User: What is the target, and where does the binder sit?

Model: It is 5-formyltetrahydrofolate cyclo-ligase from Caldimicrobium sp., an enzyme of folate metabolism. The site combines helical surface with loops and short strands, mixing hydrophobic side chains, charges and exposed backbone. All structures and outcomes here are model predictions, not measurements.

User: Here is the target: MSVHQEEKTKLRSLFLAKREALSEVLVKDLSCKISQEAFKFILLQGFTKLAFYMAKGKEVSLSKAIGKSFIEGKGVYLPKTWLKERRLTFHRVYSFSDFVPGPFGLLEPNPKNEEADLGSLEVIFIPGLAFDVKGYRLGYGGGFYDRVLRETSALKVGVCYSFQLVECLPVEPHDVPVDLILTEDGTIQCQKP

And the starting 83-residue minibinder: SELLRLLAPVLEEQYGQAPDIEVSIEPDDDVLRVRIREGDDVLDFSITDDHVTGSGNDPELVSDIRAQFSFRLDMIQAELDSR

Backbone model:
Amino acid sequence: MSVHQEEKTKLRSLFLAKREALSEVLVKDLSCKISQEAFKFILLQGFTKLAFYMAKGKEVSLSKAIGKSFIEGKGVYLPKTWLKERRLTFHRVYSFSDFVPGPFGLLEPNPKNEEADLGSLEVIFIPGLAFDVKGYRLGYGGGFYDRVLRETSALKVGVCYSFQLVECLPVEPHDVPVDLILTEDGTIQCQKP
Amino acid sequence: SELLRLLAPVLEEQYGQAPDIEVSIEPDDDVLRVRIREGDDVLDFSITDDHVTGSGNDPELVSDIRAQFSFRLDMIQAELDSR
Repeated sequence: MSVHQEEKTKLRSLFLAKREALSEVLVKDLSCKISQEAFKFILLQGFTKLAFYMAKGKEVSLSKAIGKSFIEGKGVYLPKTWLKERRLTFHRVYSFSDFVPGPFGLLEPNPKNEEADLGSLEVIFIPGLAFDVKGYRLGYGGGFYDRVLRETSALKVGVCYSFQLVECLPVEPHDVPVDLILTEDGTIQCQKP
Repeated sequence: SELLRLLAPVLEEQYGQAPDIEVSIEPDDDVLRVRIREGDDVLDFSITDDHVTGSGNDPELVSDIRAQFSFRLDMIQAELDSR
């Protein structure tokens, strides 16, 4: 039995409750600030092959950064979820109409579009319920991003609200930390071991 | 509004590709009303330029779909701003 898994389960419940307590207005306002910082960072670094996530529920939404990335002609890749395999593939998306219906009417990138080589992505924005100052992530428990983190060569940017950034999370030996954390308070360089 | 006028046909085309999902879209000047039905699940949304509200028997699914509509509104707005 992993003591860390029990701790993670309790922490997931805690951070889910905190996030659900956010008002819709606050989610929108904070997401706007974070998106602006994300896009500014993309431009400053000169990145052109970008992986984003599609926000679920009250996650930070990077929709404005995605929209601006389209306008600038950047390569935008979004995830398709393979529930049975518990993995993600990232597919090129060209416009807001470039989606197909998935389970329960949730839209996903068109799987016929170019699939990203995870080794060719320059930056990947990663959601989580919490991040610690070393870059370790508390996810939803399905392991979907854990494989992506192990396989990509991209700069890994964790995205969360400032209250989701903590000093320390339970860490398993195979966990891969992100490189940077982006909140409404700005970008945090993760501490290296 | 122009935002909603651009959104409605995109939603009709996208959901029209889903044989197990019935979608009705009712535009009304400043509001776009969307009903999504799959089996016994019925989800209702009201979309304006500023916000999306929704209801249904699965609150987590409602929240996720609302986020997707907000995502699309932001994308259309970005395209309009670039013109």

What does Y15E/I21H do?

Model: It is predicted to be tolerated, with no real change. Y15, in the binder's first helix, lies against the target's G105 and L107 and hydrogen-bonds to the G105 backbone. Glutamate only grazes them, while loop position 21 stays marginal as either residue. The tyrosine's contacts seem dispensable, but the starting design remains the reference.

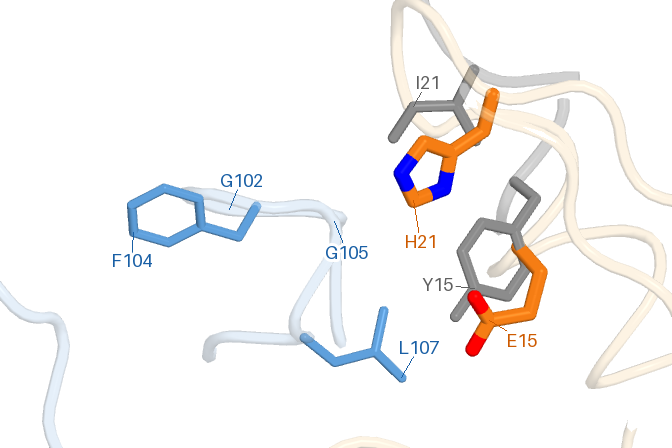
Y15E/I21H near the target's F104, G105 and L107, with old side chains gray, new ones orange and target residues blue. These views use one predicted model apiece and draw its polar contacts as dashes; the text counts only contacts that most of the models share.

User: And R66Q/F71V?

Model: This variant is expected to hurt. Both positions lie in the binder's second helix. Neutral glutamine loses the arginine's salt bridge to the target's E24. Valine still meets the target's M54 and S63 but no longer reaches I66 and F99 as the ring did. Either loss could be responsible.

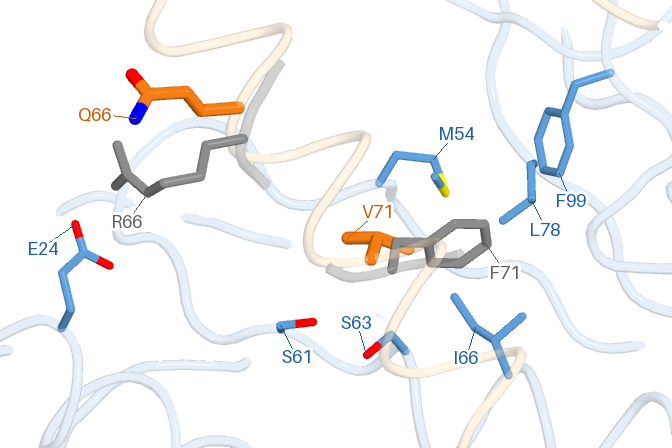
R66Q/F71V with the target's E24, M54, S63, I66 and F99.

User: What about E38R/F71R?

Model: It is predicted to be severely damaging. E38, on the binder's second strand, normally contacts the target's F104 and hydrogen-bonds to its backbone. The variant has no reliable placement, so new contacts are unknown. Putting charge into the largely hydrophobic surroundings of binder F71 is one plausible cost, and reversing the charge at 38 is another.

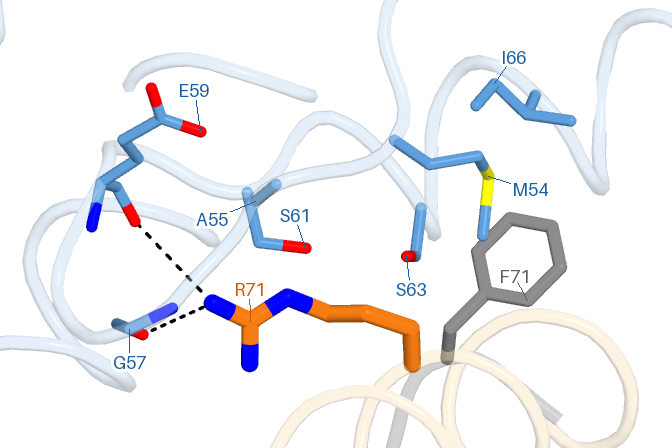
F71R with the target's M54, S63 and I66.

User: How does M75T fare?

Model: It is computed to be favorable and becomes the reference. In the second helix, methionine touches the target's I66, G67, F70 and F96, while threonine keeps only G67 and F70. Binder A67 also gains contact with the target's K56. A shorter side chain may let the helix settle better, though the contacts alone do not explain the gain.

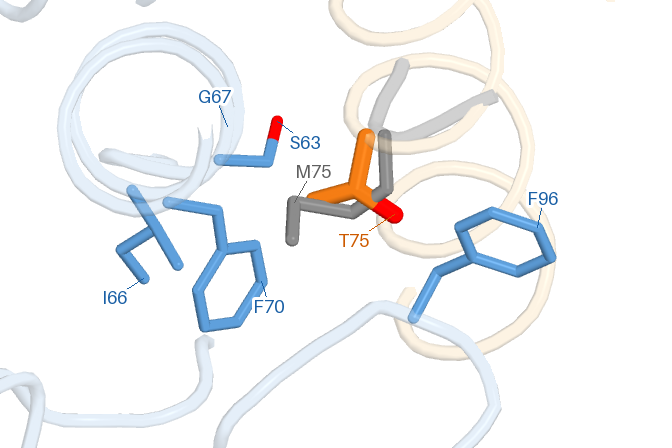
M75T with the target's I66, G67, F70 and F96.

User: And R66W?

Model: The variant is far less likely to bind, by the model, and has no dependable bound arrangement. Tryptophan cannot form the salt bridge to the target's E24, and its bulk may also fit poorly. As a lone mutation, it shows that this position matters.

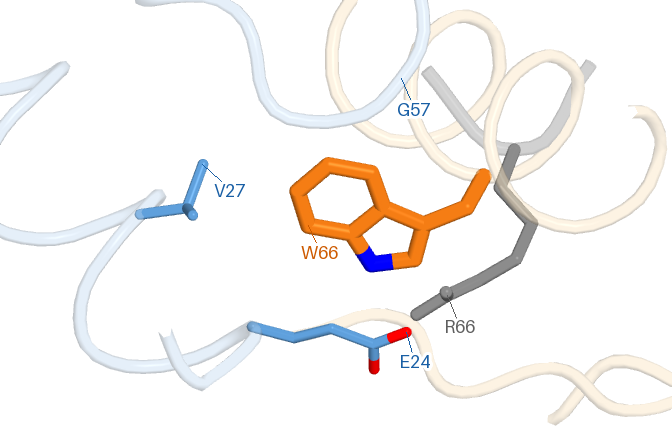
R66W with the target's E24, V27 and G57.

User: What happens with R72W/A78V?

Model: The pair is predicted to improve binding, and both are carried forward. Along the second helix, R72 touches only the target's L107, whereas tryptophan adds F96 and F99, a patch that suits an aromatic ring. Valine extends alanine's contact with the target's G67 to K64 and K68. Some contacts with the target's F104 and F70 lapse. The added nonpolar packing probably outweighs that, but neither mutation can be credited alone.

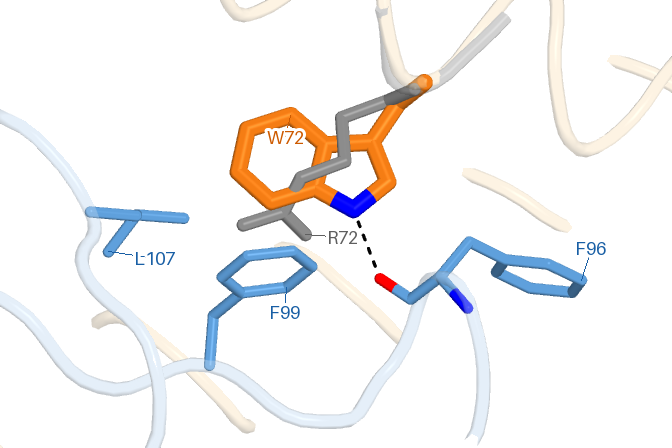
R72W with the target's F96, F99 and L107.

User: What about D41K/G54A/I65H/Q68N?

Model: This set is predicted to be advantageous and becomes the reference. Binder strand positions 41 and 54 make no stable target contact before or after. In the second helix, histidine keeps isoleucine's contact with the target's L106, adds G105 and hydrogen-bonds to the F104 backbone. The shorter N68 still touches the target's L107 but gives up L106 and the hydrogen bond to the L107 backbone. Histidine's pairing with exposed backbone is a plausible contributor, though it is not isolated.

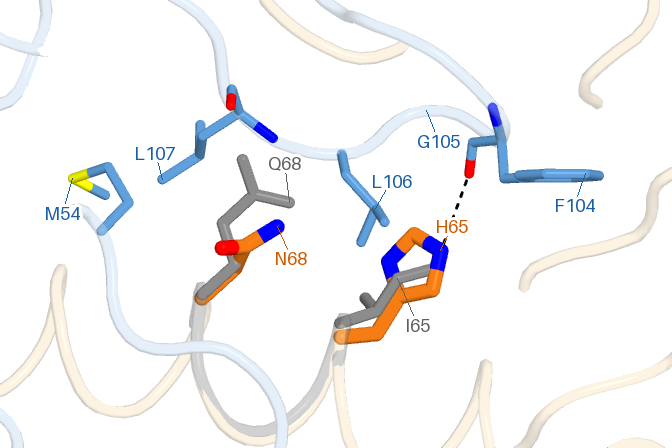
I65H/Q68N with the target's F104, G105, L106 and L107.

User: And F45Y?

Model: It is expected to hurt greatly. Neither residue at this position on the binder's third strand holds a target contact. Elsewhere, binder Q14 loses its hydrogen bond to the target's V100 backbone and Y15 regains one to G105. These shifts do not explain so large an effect; the added hydroxyl might disturb the binder's own packing.

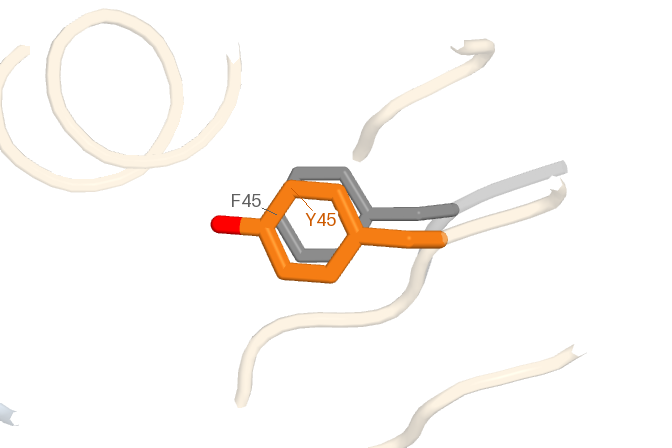
F45Y, with no target residue close enough to be drawn.

User: What does H51E do?

Model: It is computed to be neutral, so the reference stays. This position on the binder's fourth strand has no lasting target contact as either residue, which may be why it accepts a charge. Only small rearrangements appear around the target's F99 and G105.

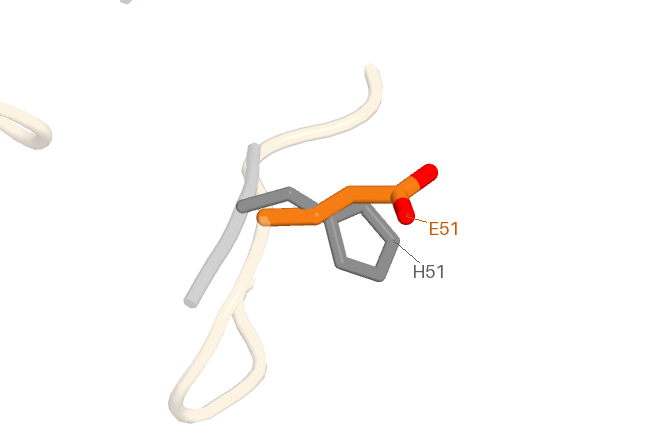
H51E, with no target residue within drawing range.

User: And S55A?

Model: This mutation is predicted to impair binding. It is on the same strand, and neither serine nor alanine engages the target. Binder Y15 replaces Q17 against the target's P101, and binder D74 gains a hydrogen bond to the target's S63. The contacts offer no clear reason for the decline.

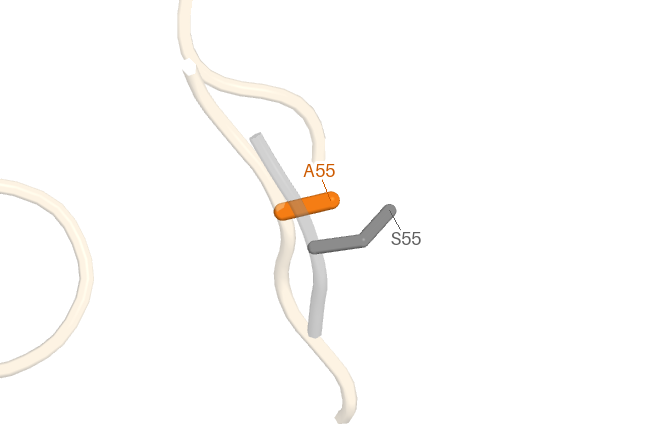
S55A, with no target residue near enough to show.

User: How about Q14D/L61A/A67S/I76R?

Model: Together they are computed to be highly unfavorable. Q14, in the first helix, hydrogen-bonds to the target's backbone at S97, F99 and V100. Aspartate, shorter and lacking a side-chain donor, loses those bonds. In the second helix, A61 gives up leucine's packing on the target's F104, while S67 gains a hydrogen bond to the G57 backbone and R76 keeps contact with F96. The losses at 14 and 61 are the likeliest causes.

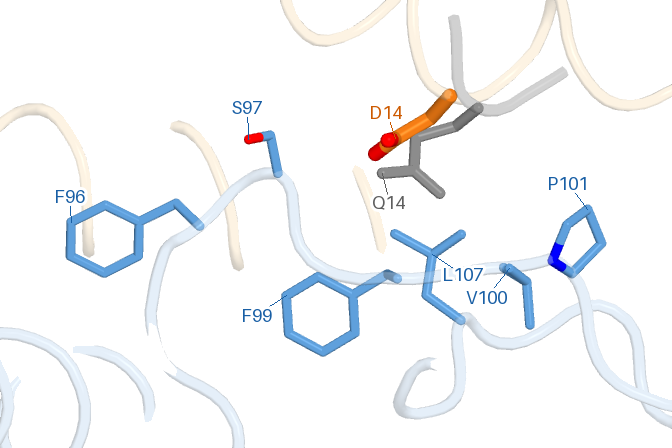
Q14D with the target's F96, S97, F99 and V100.

User: And V10L/Q14R/Y15F/R66F?

Model: These are predicted to be very damaging. In the first helix, L10 still meets the target's F96, and F15 adds P101 to the G105 contact. R14 keeps backbone hydrogen bonds to the target's S97 and F99 but not V100. Binder F66 touches the target's E24 without a salt bridge, a loss consistent with the other substitutions at 66, though the blame may be shared.

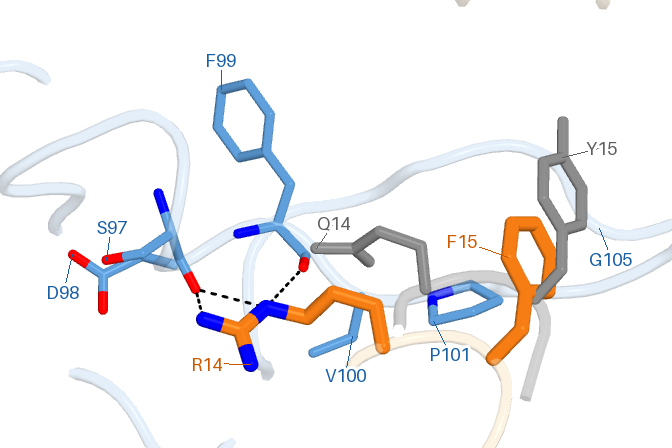
Q14R/Y15F with the target's S97, F99, V100, P101 and G105.

User: What about D50E/A67F/F71L/V78D?

Model: Binding is much less likely, by the model, which cannot place this variant with confidence. In the reference, the backbone of binder loop residue D50 hydrogen-bonds to the target's K28, and A67 skims the target's A55, K56 and G57. Phenylalanine may crowd that loop, L71 removes a widely contacting ring, and D78 puts charge where valine packed on the target's G67 and K68. Their effects cannot be separated.

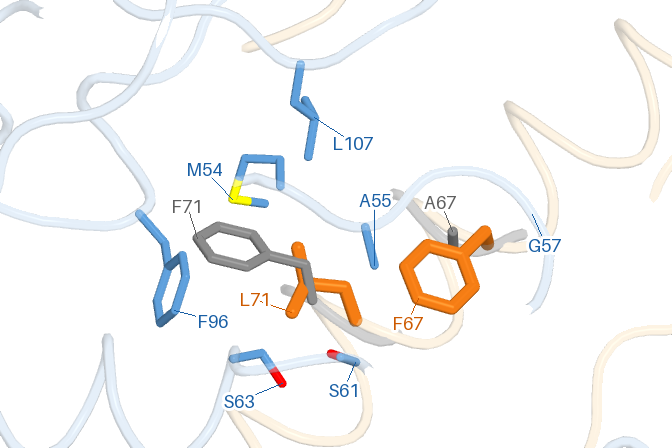
A67F/F71L with the target's M54, A55, G57, S63 and L107.

User: And S63N/D64Y/R66H/S82E?

Model: This second-helix combination is expected to hurt badly. Y64 keeps contact with the target's L106 but loses aspartate's hydrogen bond to the G57 backbone. H66 only brushes the target's E24, without the salt bridge. Binder N63 remains peripheral, and E82 still meets the target's I71. The lost polar links are the probable cost.

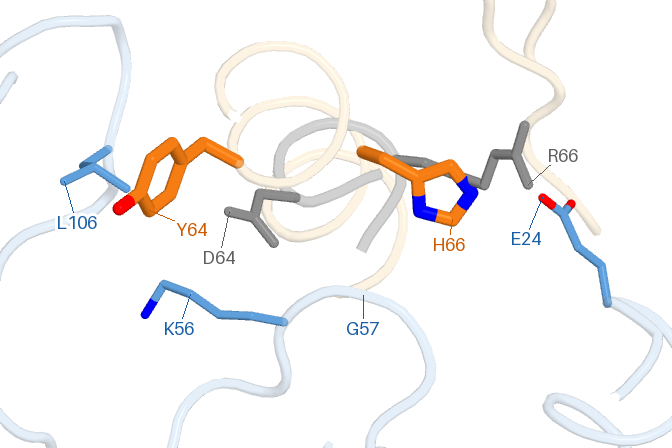
D64Y/R66H with the target's E24, K56, G57 and L106.

User: What does V10A/L61Y/R66K/N68G do?

Model: It is predicted to impair binding sharply, leaving no trustworthy complex to inspect. A10 trims a side chain that meets the target's F96, Y61 enlarges one against F104, and G68 removes one touching L107 while possibly loosening the helix. K66 keeps the positive charge, but the accompanying mutations leave open whether lysine can stand in for arginine.

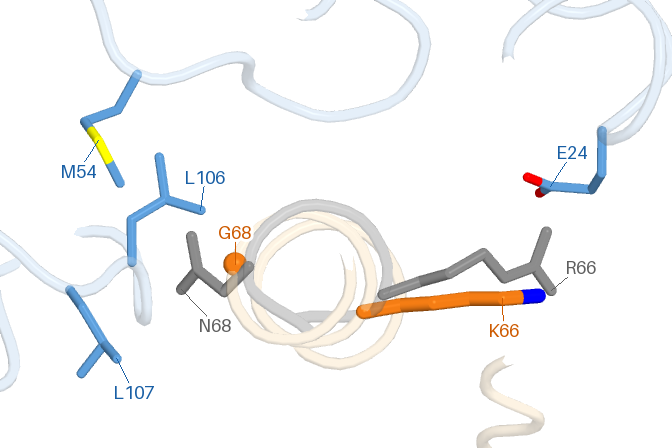
R66K/N68G with the target's E24, M54, L106 and L107.

User: Which design is best overall?

Model: The one carrying D41K/G54A/I65H/Q68N/R72W/M75T/A78V. It is far more likely to bind than the starting design, by the model, and its interface is predicted with confidence.

Its sequence is: SELLRLLAPVLEEQYGQAPDIEVSIEPDDDVLRVRIREGDKVLDFSITDDHVTASGNDPELVSDHRANFSFWLDTIQVELDSR

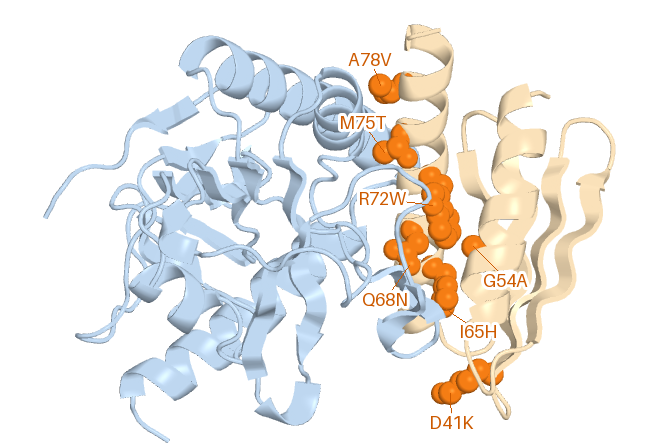
The whole final complex, with the target pale blue, the binder pale orange and side chains that differ from the start as orange spheres.

User: So what does this target want from a binder?

Model: The predictions favor an interface carried mainly by the binder's second helix. They keep arginine at 66 opposite the target's E24, and phenylalanine at 71 against the target's M54, I66, F99 and L107. They prefer threonine to methionine at 75. With less certainty about individual contributions, they favor tryptophan at 72 by the target's F96 and L107, valine at 78 by G67 and K68, and histidine at 65 by the F104 backbone.

Binder Q14 and D64 offer polar groups to exposed target backbone, and L61 covers the target's F104; all seem worth keeping, though they were changed only in combinations. Binder positions 15, 21 and 51 look more forgiving. The predictions argue against replacing R66 or F71, and against F45Y and S55A, which are computed to be unfavorable despite making no steady contact with the target.